Student: Which surface of the target does this nanobody cover?

Tutor: The target is the outer membrane protein assembly factor BamE from Ignavibacteria. The site spans part of a long helix rich in acidic residues, and the neighbouring short helices, loops and strands. All structures and effects here come from computer prediction, not measurement.

Student: Here are the sequences, numbered sequentially along each chain rather than by an antibody scheme.

Target: MKVFFIAVLFLSVSLSAQNKITKQEYDSQYDSLLKAKETLLSQKEELKKEINLLEDKKEELEQKLQDCLPSFFIKKYGREIGNRIAAGRVWTGMTEEMLLDSYGKPDKVNRNKEKWGTFAQYYYGKIIFFFRDGKLIEWEEKK

Starting nanobody: DVQLQASGGGSVQAGGSLRLSCVASQNLYRNYILGWYRQVPGSQRERVALIMKRMLILAGSVEGRFTISRDNAKNSIYLQMNNLKPEDSAVYYCRATRNEEYWGQGTQVTVSS

The predicted pose of the binder on its target:
Amino acid sequence: MKVFFIAVLFLSVSLSAQNKITKQEYDSQYDSLLKAKETLLSQKEELKKEINLLEDKKEELEQKLQDCLPSFFIKKYGREIGNRIAAGRVWTGMTEEMLLDSYGKPDKVNRNKEKWGTFAQYYYGKIIFFFRDGKLIEWEEKK
Amino acid sequence: DVQLQASGGGSVQAGGSLRLSCVASQNLYRNYILGWYRQVPGSQRERVALIMKRMLILAGSVEGRFTISRDNAKNSIYLQMNNLKPEDSAVYYCRATRNEEYWGQGTQVTVSS
């Protein structure tokens, strides 16, 4: 008797919830949302590709500009260092100015002036370059 | 996702040259950090060379002897190794990373005296 009344009560609650949204209406709305999600994901992937292509084009144009200045860097730094900078090289002991001439503007620069030295960190994407007293001493790749 | 296949290793006399190749299974856009690492048994893998966009970084021990390059049309990176020394003997691994990290299977370089 008690179990039978509980079963009837659960069936009544289930039917009331079902009357608010039919299974067919739920499935249709779910399918519509899935299609919208797929469309947005496709648009995201297309935008990511376009961003990557534009970044590659920007870098290509910057390289063409740099290629026009090898004689400038040779005059400024001498043949060996000037050629390294024109080629985009980075090495231990290079100055901050040399890094900027070689690769351009960093994403971010942090500076600390301490009693025992002047320190700077230059951020280029995942790579961090560490300077002490204006000379590159090491680099790290962020995870 | 990205598969890297390293090749070009072998045996060579000291002072010789080798060119390592690493072919990717898909386009490696310029925002990848690409590099070569090497490992001798019993040691940690050490960084030999990196490319980040136009930036080329070489370990001090190989500066002036090794050159790293890329060919986007072939989805490849290269390590040109000149004036090889016995201490350059190692398994050489290529690496590509952007959000995730991908490694090649390695290629053995052996430099005899």
């Amino acid at each position: 008797m008690k179990v039978f009344f509980i079963a009837v009560l659960f069936l009544s609650v289930s039917l009331s919830a079902q009357n608010k949204i039919t299974k067919q209406e739920y499935d249709s709305q779910y399918d519509s949302l899935l299609k919208a999600k797929e469309t947005l994901l496709s648009q995201k992937e297309e935008l990511k590709k376009e961003i990557n292509l534009l970044e590659d084009k920007k870098e290509e144009l910057e390289q063409k500009l740099q290629d026009c200045l090898p004689s400038f860097f040779i005059k400024k730094y001498g043949r060996e260092i000037g050629n390294r900078i024109a080629a985009g090289r980075v090495w231990t002991g290079m100055t901050e100015e040399m890094l900027l001439d070689s690769y351009g503007k960093p994403d971010k620069v942090n500076r600390n002036k301490e009693k025992w030295g002047t320190f700077a960190q230059y951020y280029y994407g995942k790579i961090i370059f560490f300077f002490r007293d204006g000379k590159l001493i090491e680099w790290e790749e962020k995870k | 996702d990205v598969q890297l296949q390293a090749s070009g290793g072998g045996s060579v006399q000291a002072g010789g040259s080798l060119r390592l190749s690493c072919v990717a299974s898909q386009n490696l856009y310029r925002n990848y950090i690409l590099g070569w690492y090497r490992q001798v048994p019993g040691s940690q893998r050490e960084r030999v060379a990196l490319i980040m966009k136009r930036m080329l970084i070489l370990a001090g021990s190989v500066e002036g002897r090794f050159t790293i390059s890329r060919d986007n049309a072939k989805n490849s990176i290269y390590l040109q190794m000149n004036n090889l020394k016995p201490e350059d003997s190692a398994v050489y691994y290529c690496r590509a990373t952007r959000n995730e990290e991908y490694w090649g299977q390695g290629t053995q370089v052996t430099v005899s005296s």

The best design so far serves as the template for each candidate. What comes of the binder substitutions K53→Y + M55→I in CDR2?

Tutor: The candidate ranks lower than the start, which remains the template. Neither can be placed reliably on the target, so contacts offer no explanation.

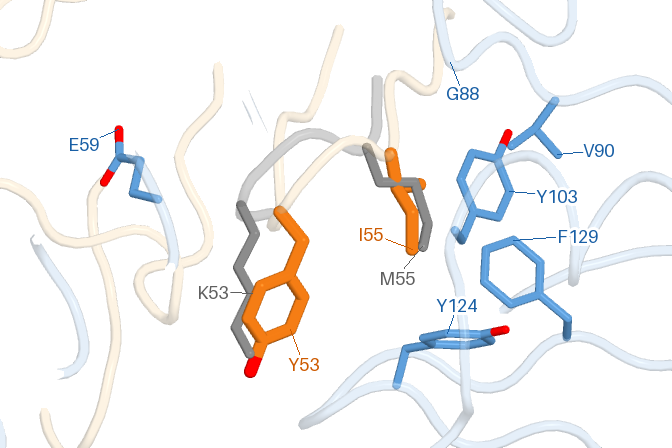
K53→Y + M55→I near target E59, Y103 and F129, with old side chains gray, new ones orange and target residues blue. Here and below, any dashes link polar atoms that lie close in one sampled model; the text counts only contacts that most of the models share.

Student: What about I33→L in CDR1 + L56→Y in CDR2?

Tutor: The ranking is about the same, and the template stays. The binding position is still uncertain, so we learn little about either residue.

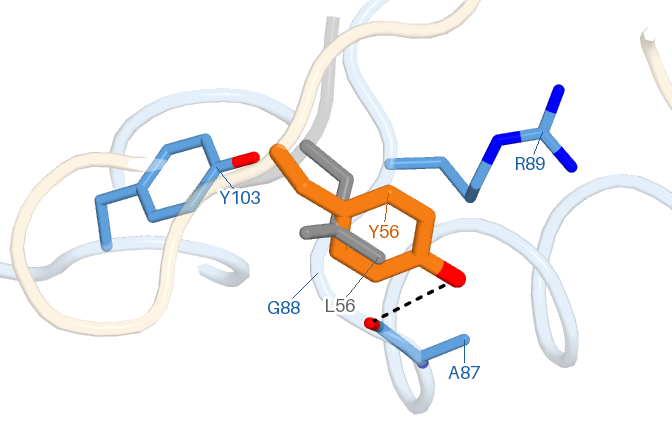
L56→Y near target A87, G88, R89 and Y103.

Student: And R30→N + I57→L, in the same two loops?

Tutor: Predicted affinity is much higher, and this becomes the template. A credible pose appears, with binder N30 against target E59 and hydrogen-bonded to E62. Binder L57 rests on a hydrophobic patch formed by target V90, I127, F129 and W139. Leucine branches farther from the backbone than isoleucine and may fit there more easily, but this pair cannot separate the two effects.

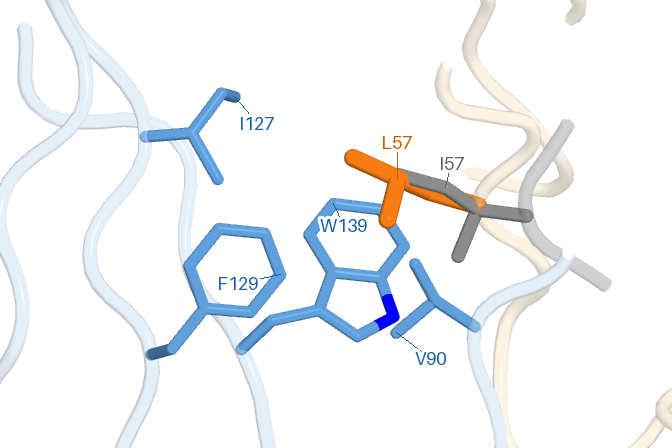
I57→L near target V90, I127, F129 and W139.

Student: How does Y29→F in CDR1 + L50→I in CDR2 fare?

Tutor: It scores below the template. Without its hydroxyl, binder residue 29 still lies along the helix but loses the hydrogen bond to target D56. Binder I50 keeps the contact with target W139 but not E141, and hydrogen bonds from elsewhere in the binder to both also go. Either substitution could be responsible.

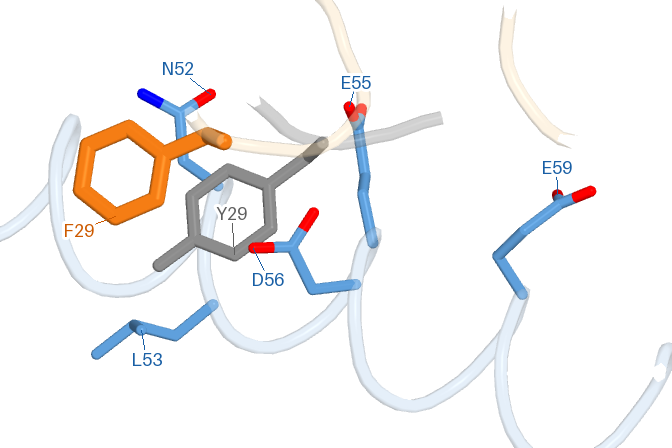
Y29→F near target N52, L53, E55 and D56.

Student: What does M52→Y do in CDR2?

Tutor: The calculation favors it, so Y52 joins the template. Methionine touches target Y103, Y124 and I127, whereas tyrosine lies against G125 and I127. Binder M55 also reaches target I127, and the backbone of binder R98 hydrogen-bonds to target K126. A flat ring plausibly suits the exposed backbone of a glycine loop, outweighing some contacts lost elsewhere.

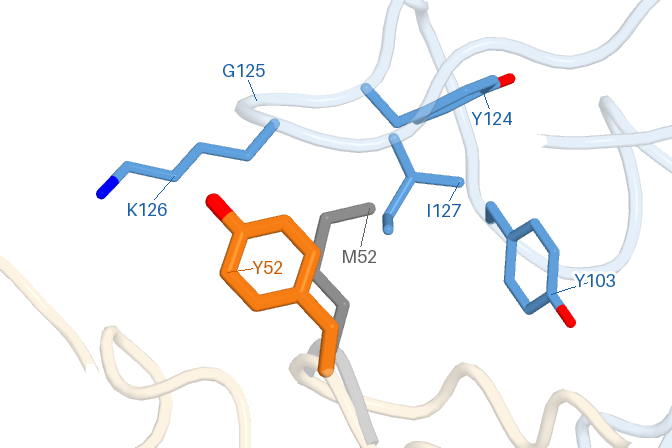
M52→Y near target Y103, Y124, G125 and I127.

Student: Suppose CDR2 takes Y52→K + R54→K.

Tutor: That is predicted to bind far worse. Binder K52 only grazes the loop where the ring sat. Binder R54 hydrogen-bonds to the backbone of target I85, A86 and S102 and to the S102 side chain, while lysine retains only the S102 backbone link. Arginine's broad guanidinium group can bridge separated acceptors, so charge alone may not suffice, though both changes could contribute.

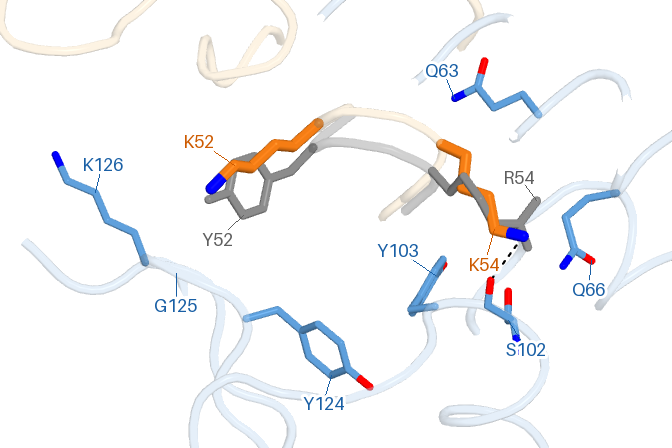
Y52→K + R54→K near target S102, Y103, G125 and K126.

Student: And R54→L + M55→V?

Tutor: The candidate ranks far lower, and no dependable pose remains. Leucine's side chain cannot make arginine's hydrogen bonds. Valine is probably too short to replace binder M55 against target Y103, Y124, I127 and F129. Their shares of the loss are unknown.

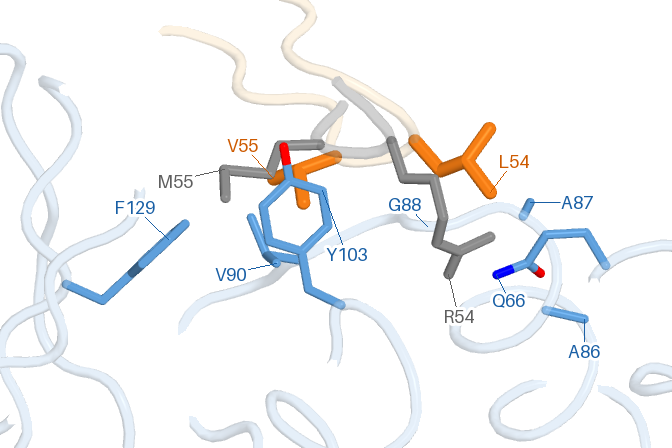
R54→L + M55→V near target A86, Y103 and F129.

Student: What happens with L57→M + L58→Y, farther along CDR2?

Tutor: Predicted affinity is essentially unchanged, so the template stands. Binder M57 keeps target V90, I127 and W139 but misses F129, suggesting that the patch accepts another flexible hydrophobic side chain. Binder residue 58 stays peripheral, brushing target W139 as leucine and R89 as tyrosine.

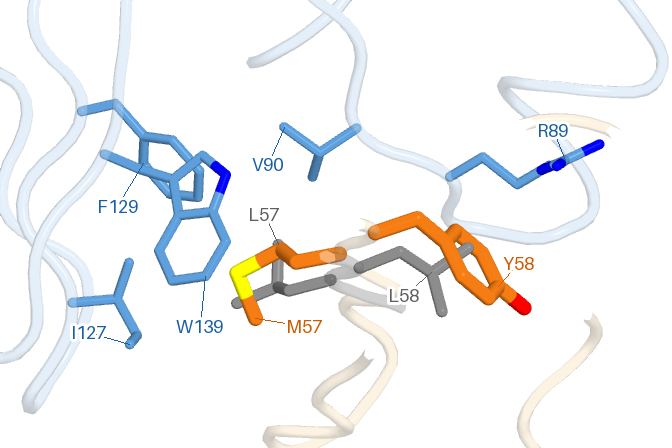
L57→M + L58→Y near target R89, V90, F129 and W139.

Student: What about R54→N alone?

Tutor: It is disfavored by the calculation. Asparagine hydrogen-bonds to the backbone of target S102 and touches Y103, but the bonds to I85 and A86 disappear. With nothing else substituted, this points to the value of arginine's reach and multiple donors.

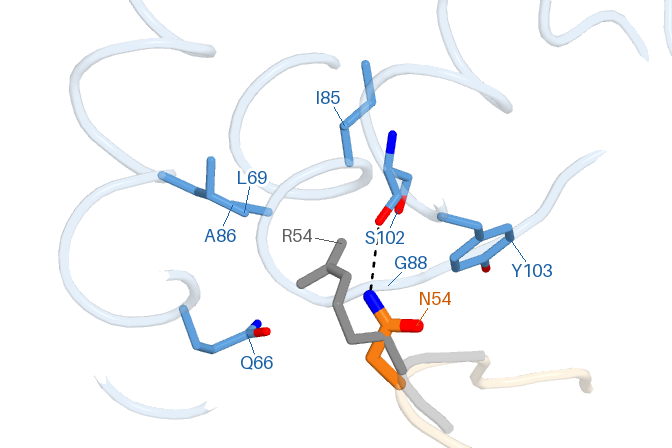
R54→N near target I85, A86, S102 and Y103.

Student: How does Y29→L + N30→R in CDR1 compare?

Tutor: It scores level with the template, which is kept. Binder residue 29 leaves target E55, while binder residue 30 trades a hydrogen bond to target E62 for a salt bridge with E55. These may offset each other. Since the original arginine is tolerated here, L57 may have mattered more than N30 in the earlier gain.

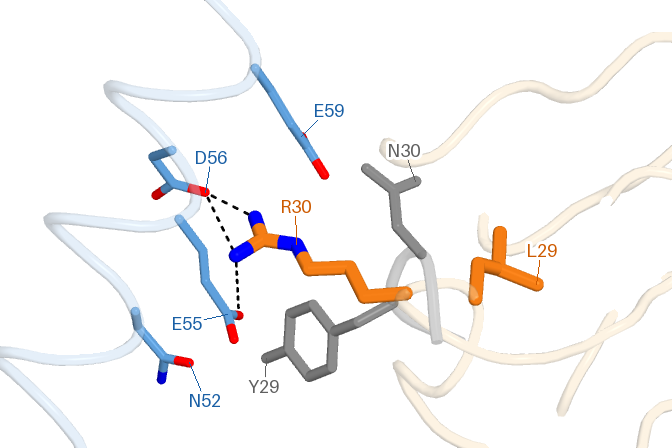
Y29→L + N30→R near target E55, D56 and E59, with the old binder laid onto the new pose.

Student: And I33→Q?

Tutor: Predicted affinity is lower. Binder I33 nestles against target K126 and E141. Glutamine gains a hydrogen bond to E141 but gives up that packing, and binder R98 loses its bond to target K126. A nonpolar group may suit the hydrocarbon stem of that lysine better.

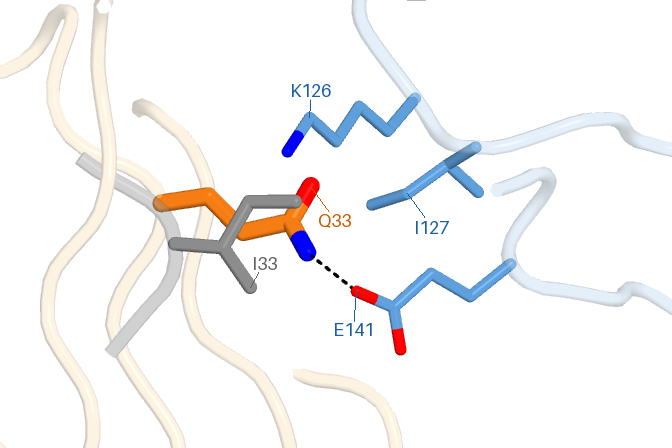
I33→Q near target K126, I127 and E141.

Student: What follows from I33→V + N99→D, the latter in CDR3?

Tutor: This scores above the template and replaces it. Binder V33 keeps target K126 while letting go of E141, which binder L50 now touches. Binder Y52 adds packing on target K126 and a hydrogen bond to its backbone. The smaller valine may let its neighbours settle. Binder residue 99 has no persistent contact before or after, but its new charge could still contribute.

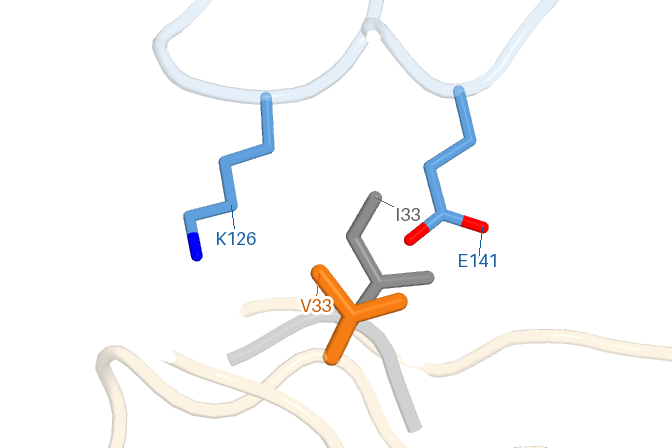
I33→V near target K126 and E141.

Student: Where does R54→S + L58→Y land?

Tutor: It ranks far below the template. Here binder R54 hydrogen-bonds to target Q63, leans on Q66 and holds the backbone of I85, A86 and S102. Serine merely skims target A87, G88 and Y103. Binder Y58 remains marginal and was tolerated in an earlier pair, so losing arginine is the likelier cause.

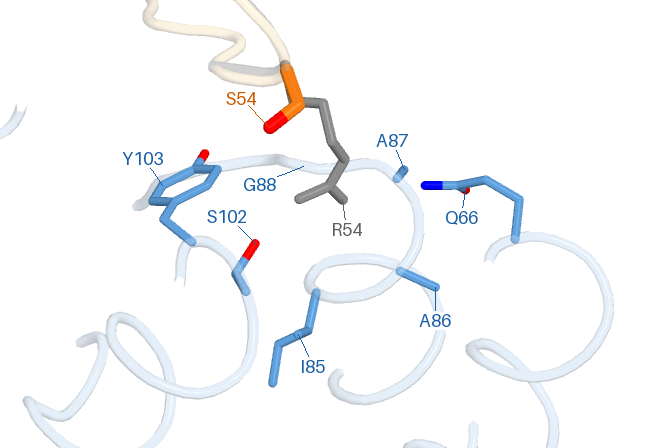
R54→S near target Q66, I85, A86 and S102.

Student: What about N30→H?

Tutor: The calculation shows no clear preference, and N30 stays. Histidine loses the side-chain hydrogen bond to target D56, but keeps the one from its own backbone and still rests on D56 and E59. The side-chain bond seems dispensable.

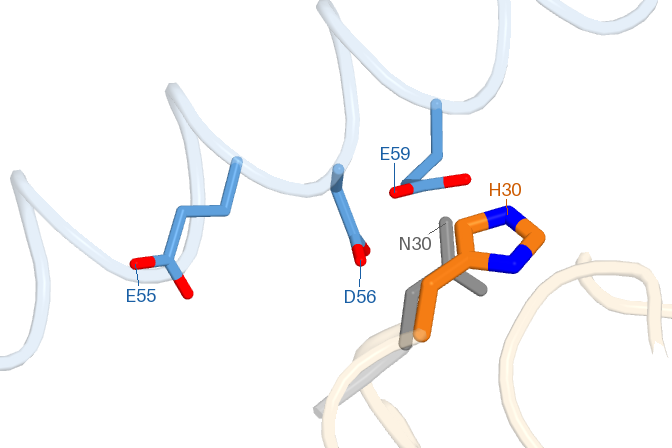
N30→H near target E55, D56 and E59.

Student: How does Y52→H + R54→F turn out?

Tutor: Predicted binding is much worse. Binder H52 leaves target G125 and K126, hydrogen-bonding to Y103 instead. Binder F54 lies against target E62, Q63 and Q66 with none of arginine's hydrogen bonds, and binder M55 loses target Y124 and I127. The new contacts apparently cannot replace the old ones.

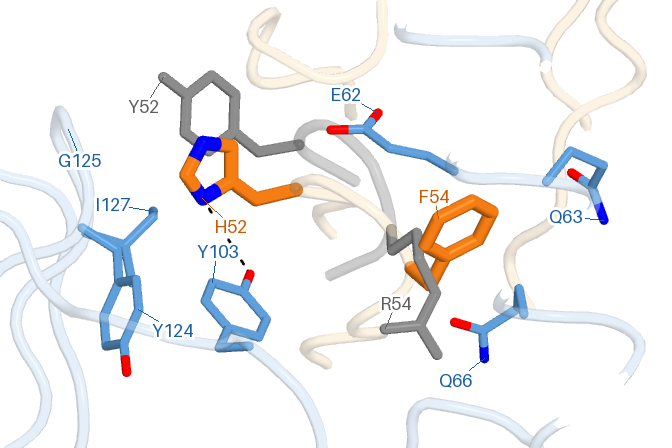
Y52→H + R54→F near target Q63, Q66, Y103 and G125.

Student: And N30→K + Y52→D?

Tutor: The calculation strongly disfavors it. Binder K30 touches target N52 instead of D56 and E59. Binder D52 scarcely reaches target Y124 and I127, and the ring's packing and bond to the K126 backbone are gone. Position 30 has tolerated other residues, so I suspect the aspartate, although it is not isolated.

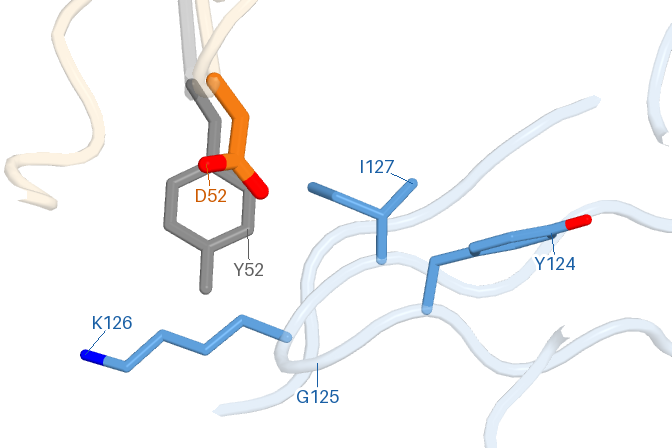
Y52→D near target Y124, G125, K126 and I127.

Student: What does Y29→D do?

Tutor: The ranking hardly moves, and the template is retained. Binder Y29 lies against target N52 and D56, whereas aspartate makes no lasting contact. That packing apparently adds little.

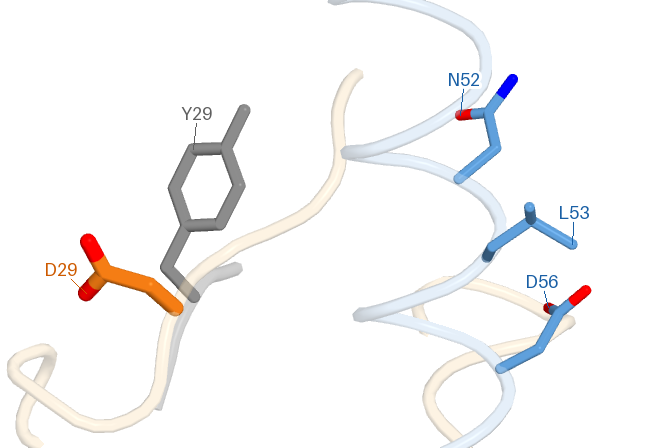
Y29→D near target N52, L53 and D56.

Student: What about Y52→R + L56→S?

Tutor: It scores far below the template. Binder R52 touches target Y124 instead of G125, K126 and I127. Binder S56 keeps the backbone-to-backbone hydrogen bond with target G88, but loses leucine's packing on G88 and R89. Either loss could matter, as could placing arginine near the positive target K126.

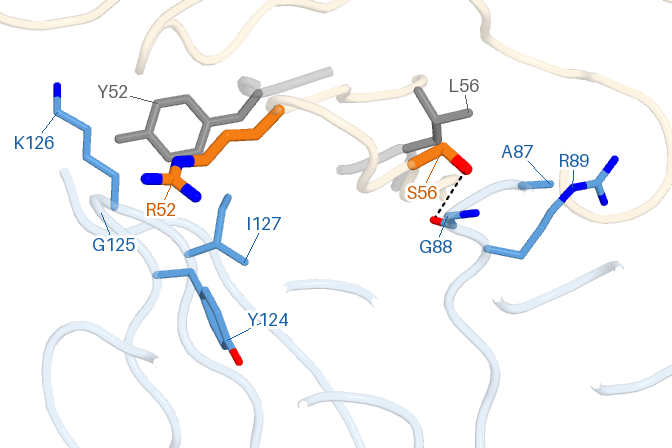
Y52→R + L56→S near target G88, R89, G125 and K126.

Student: Which design is best overall?

Tutor: It is the template carrying R30→N + I33→V + M52→Y + I57→L + N99→D. It ranks far higher than the start, though its predicted interface is only moderately certain.

Final nanobody: DVQLQASGGGSVQAGGSLRLSCVASQNLYNNYVLGWYRQVPGSQRERVALIYKRMLLLAGSVEGRFTISRDNAKNSIYLQMNNLKPEDSAVYYCRATRDEEYWGQGTQVTVSS

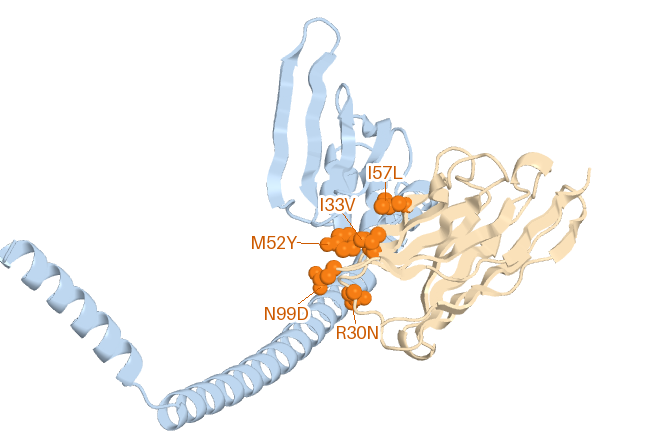
The whole final complex, with the target pale blue, the binder pale orange and side chains that differ from the start as orange spheres.

Student: So what does this target want from a binder?

Tutor: The predictions favor an interface centred on CDR2. They prefer arginine at binder position 54, reaching the backbone of target I85, A86 and S102, and tyrosine at 52, lying on target G125, K126 and I127. Flexible hydrophobic side chains suit the neighbouring surface: methionine at binder 55 against target Y103, Y124, I127 and F129, and leucine or methionine at 57 against V90, I127 and W139. Binder L56 rests on target G88 and R89, and a small nonpolar residue at 33 suits target K126. Binder positions 29, 30 and 58 appear more forgiving.

The calculations argue against replacing binder R54 or putting glutamine at 33. They also disfavor charged residues or histidine at 52, although those appear only alongside other substitutions.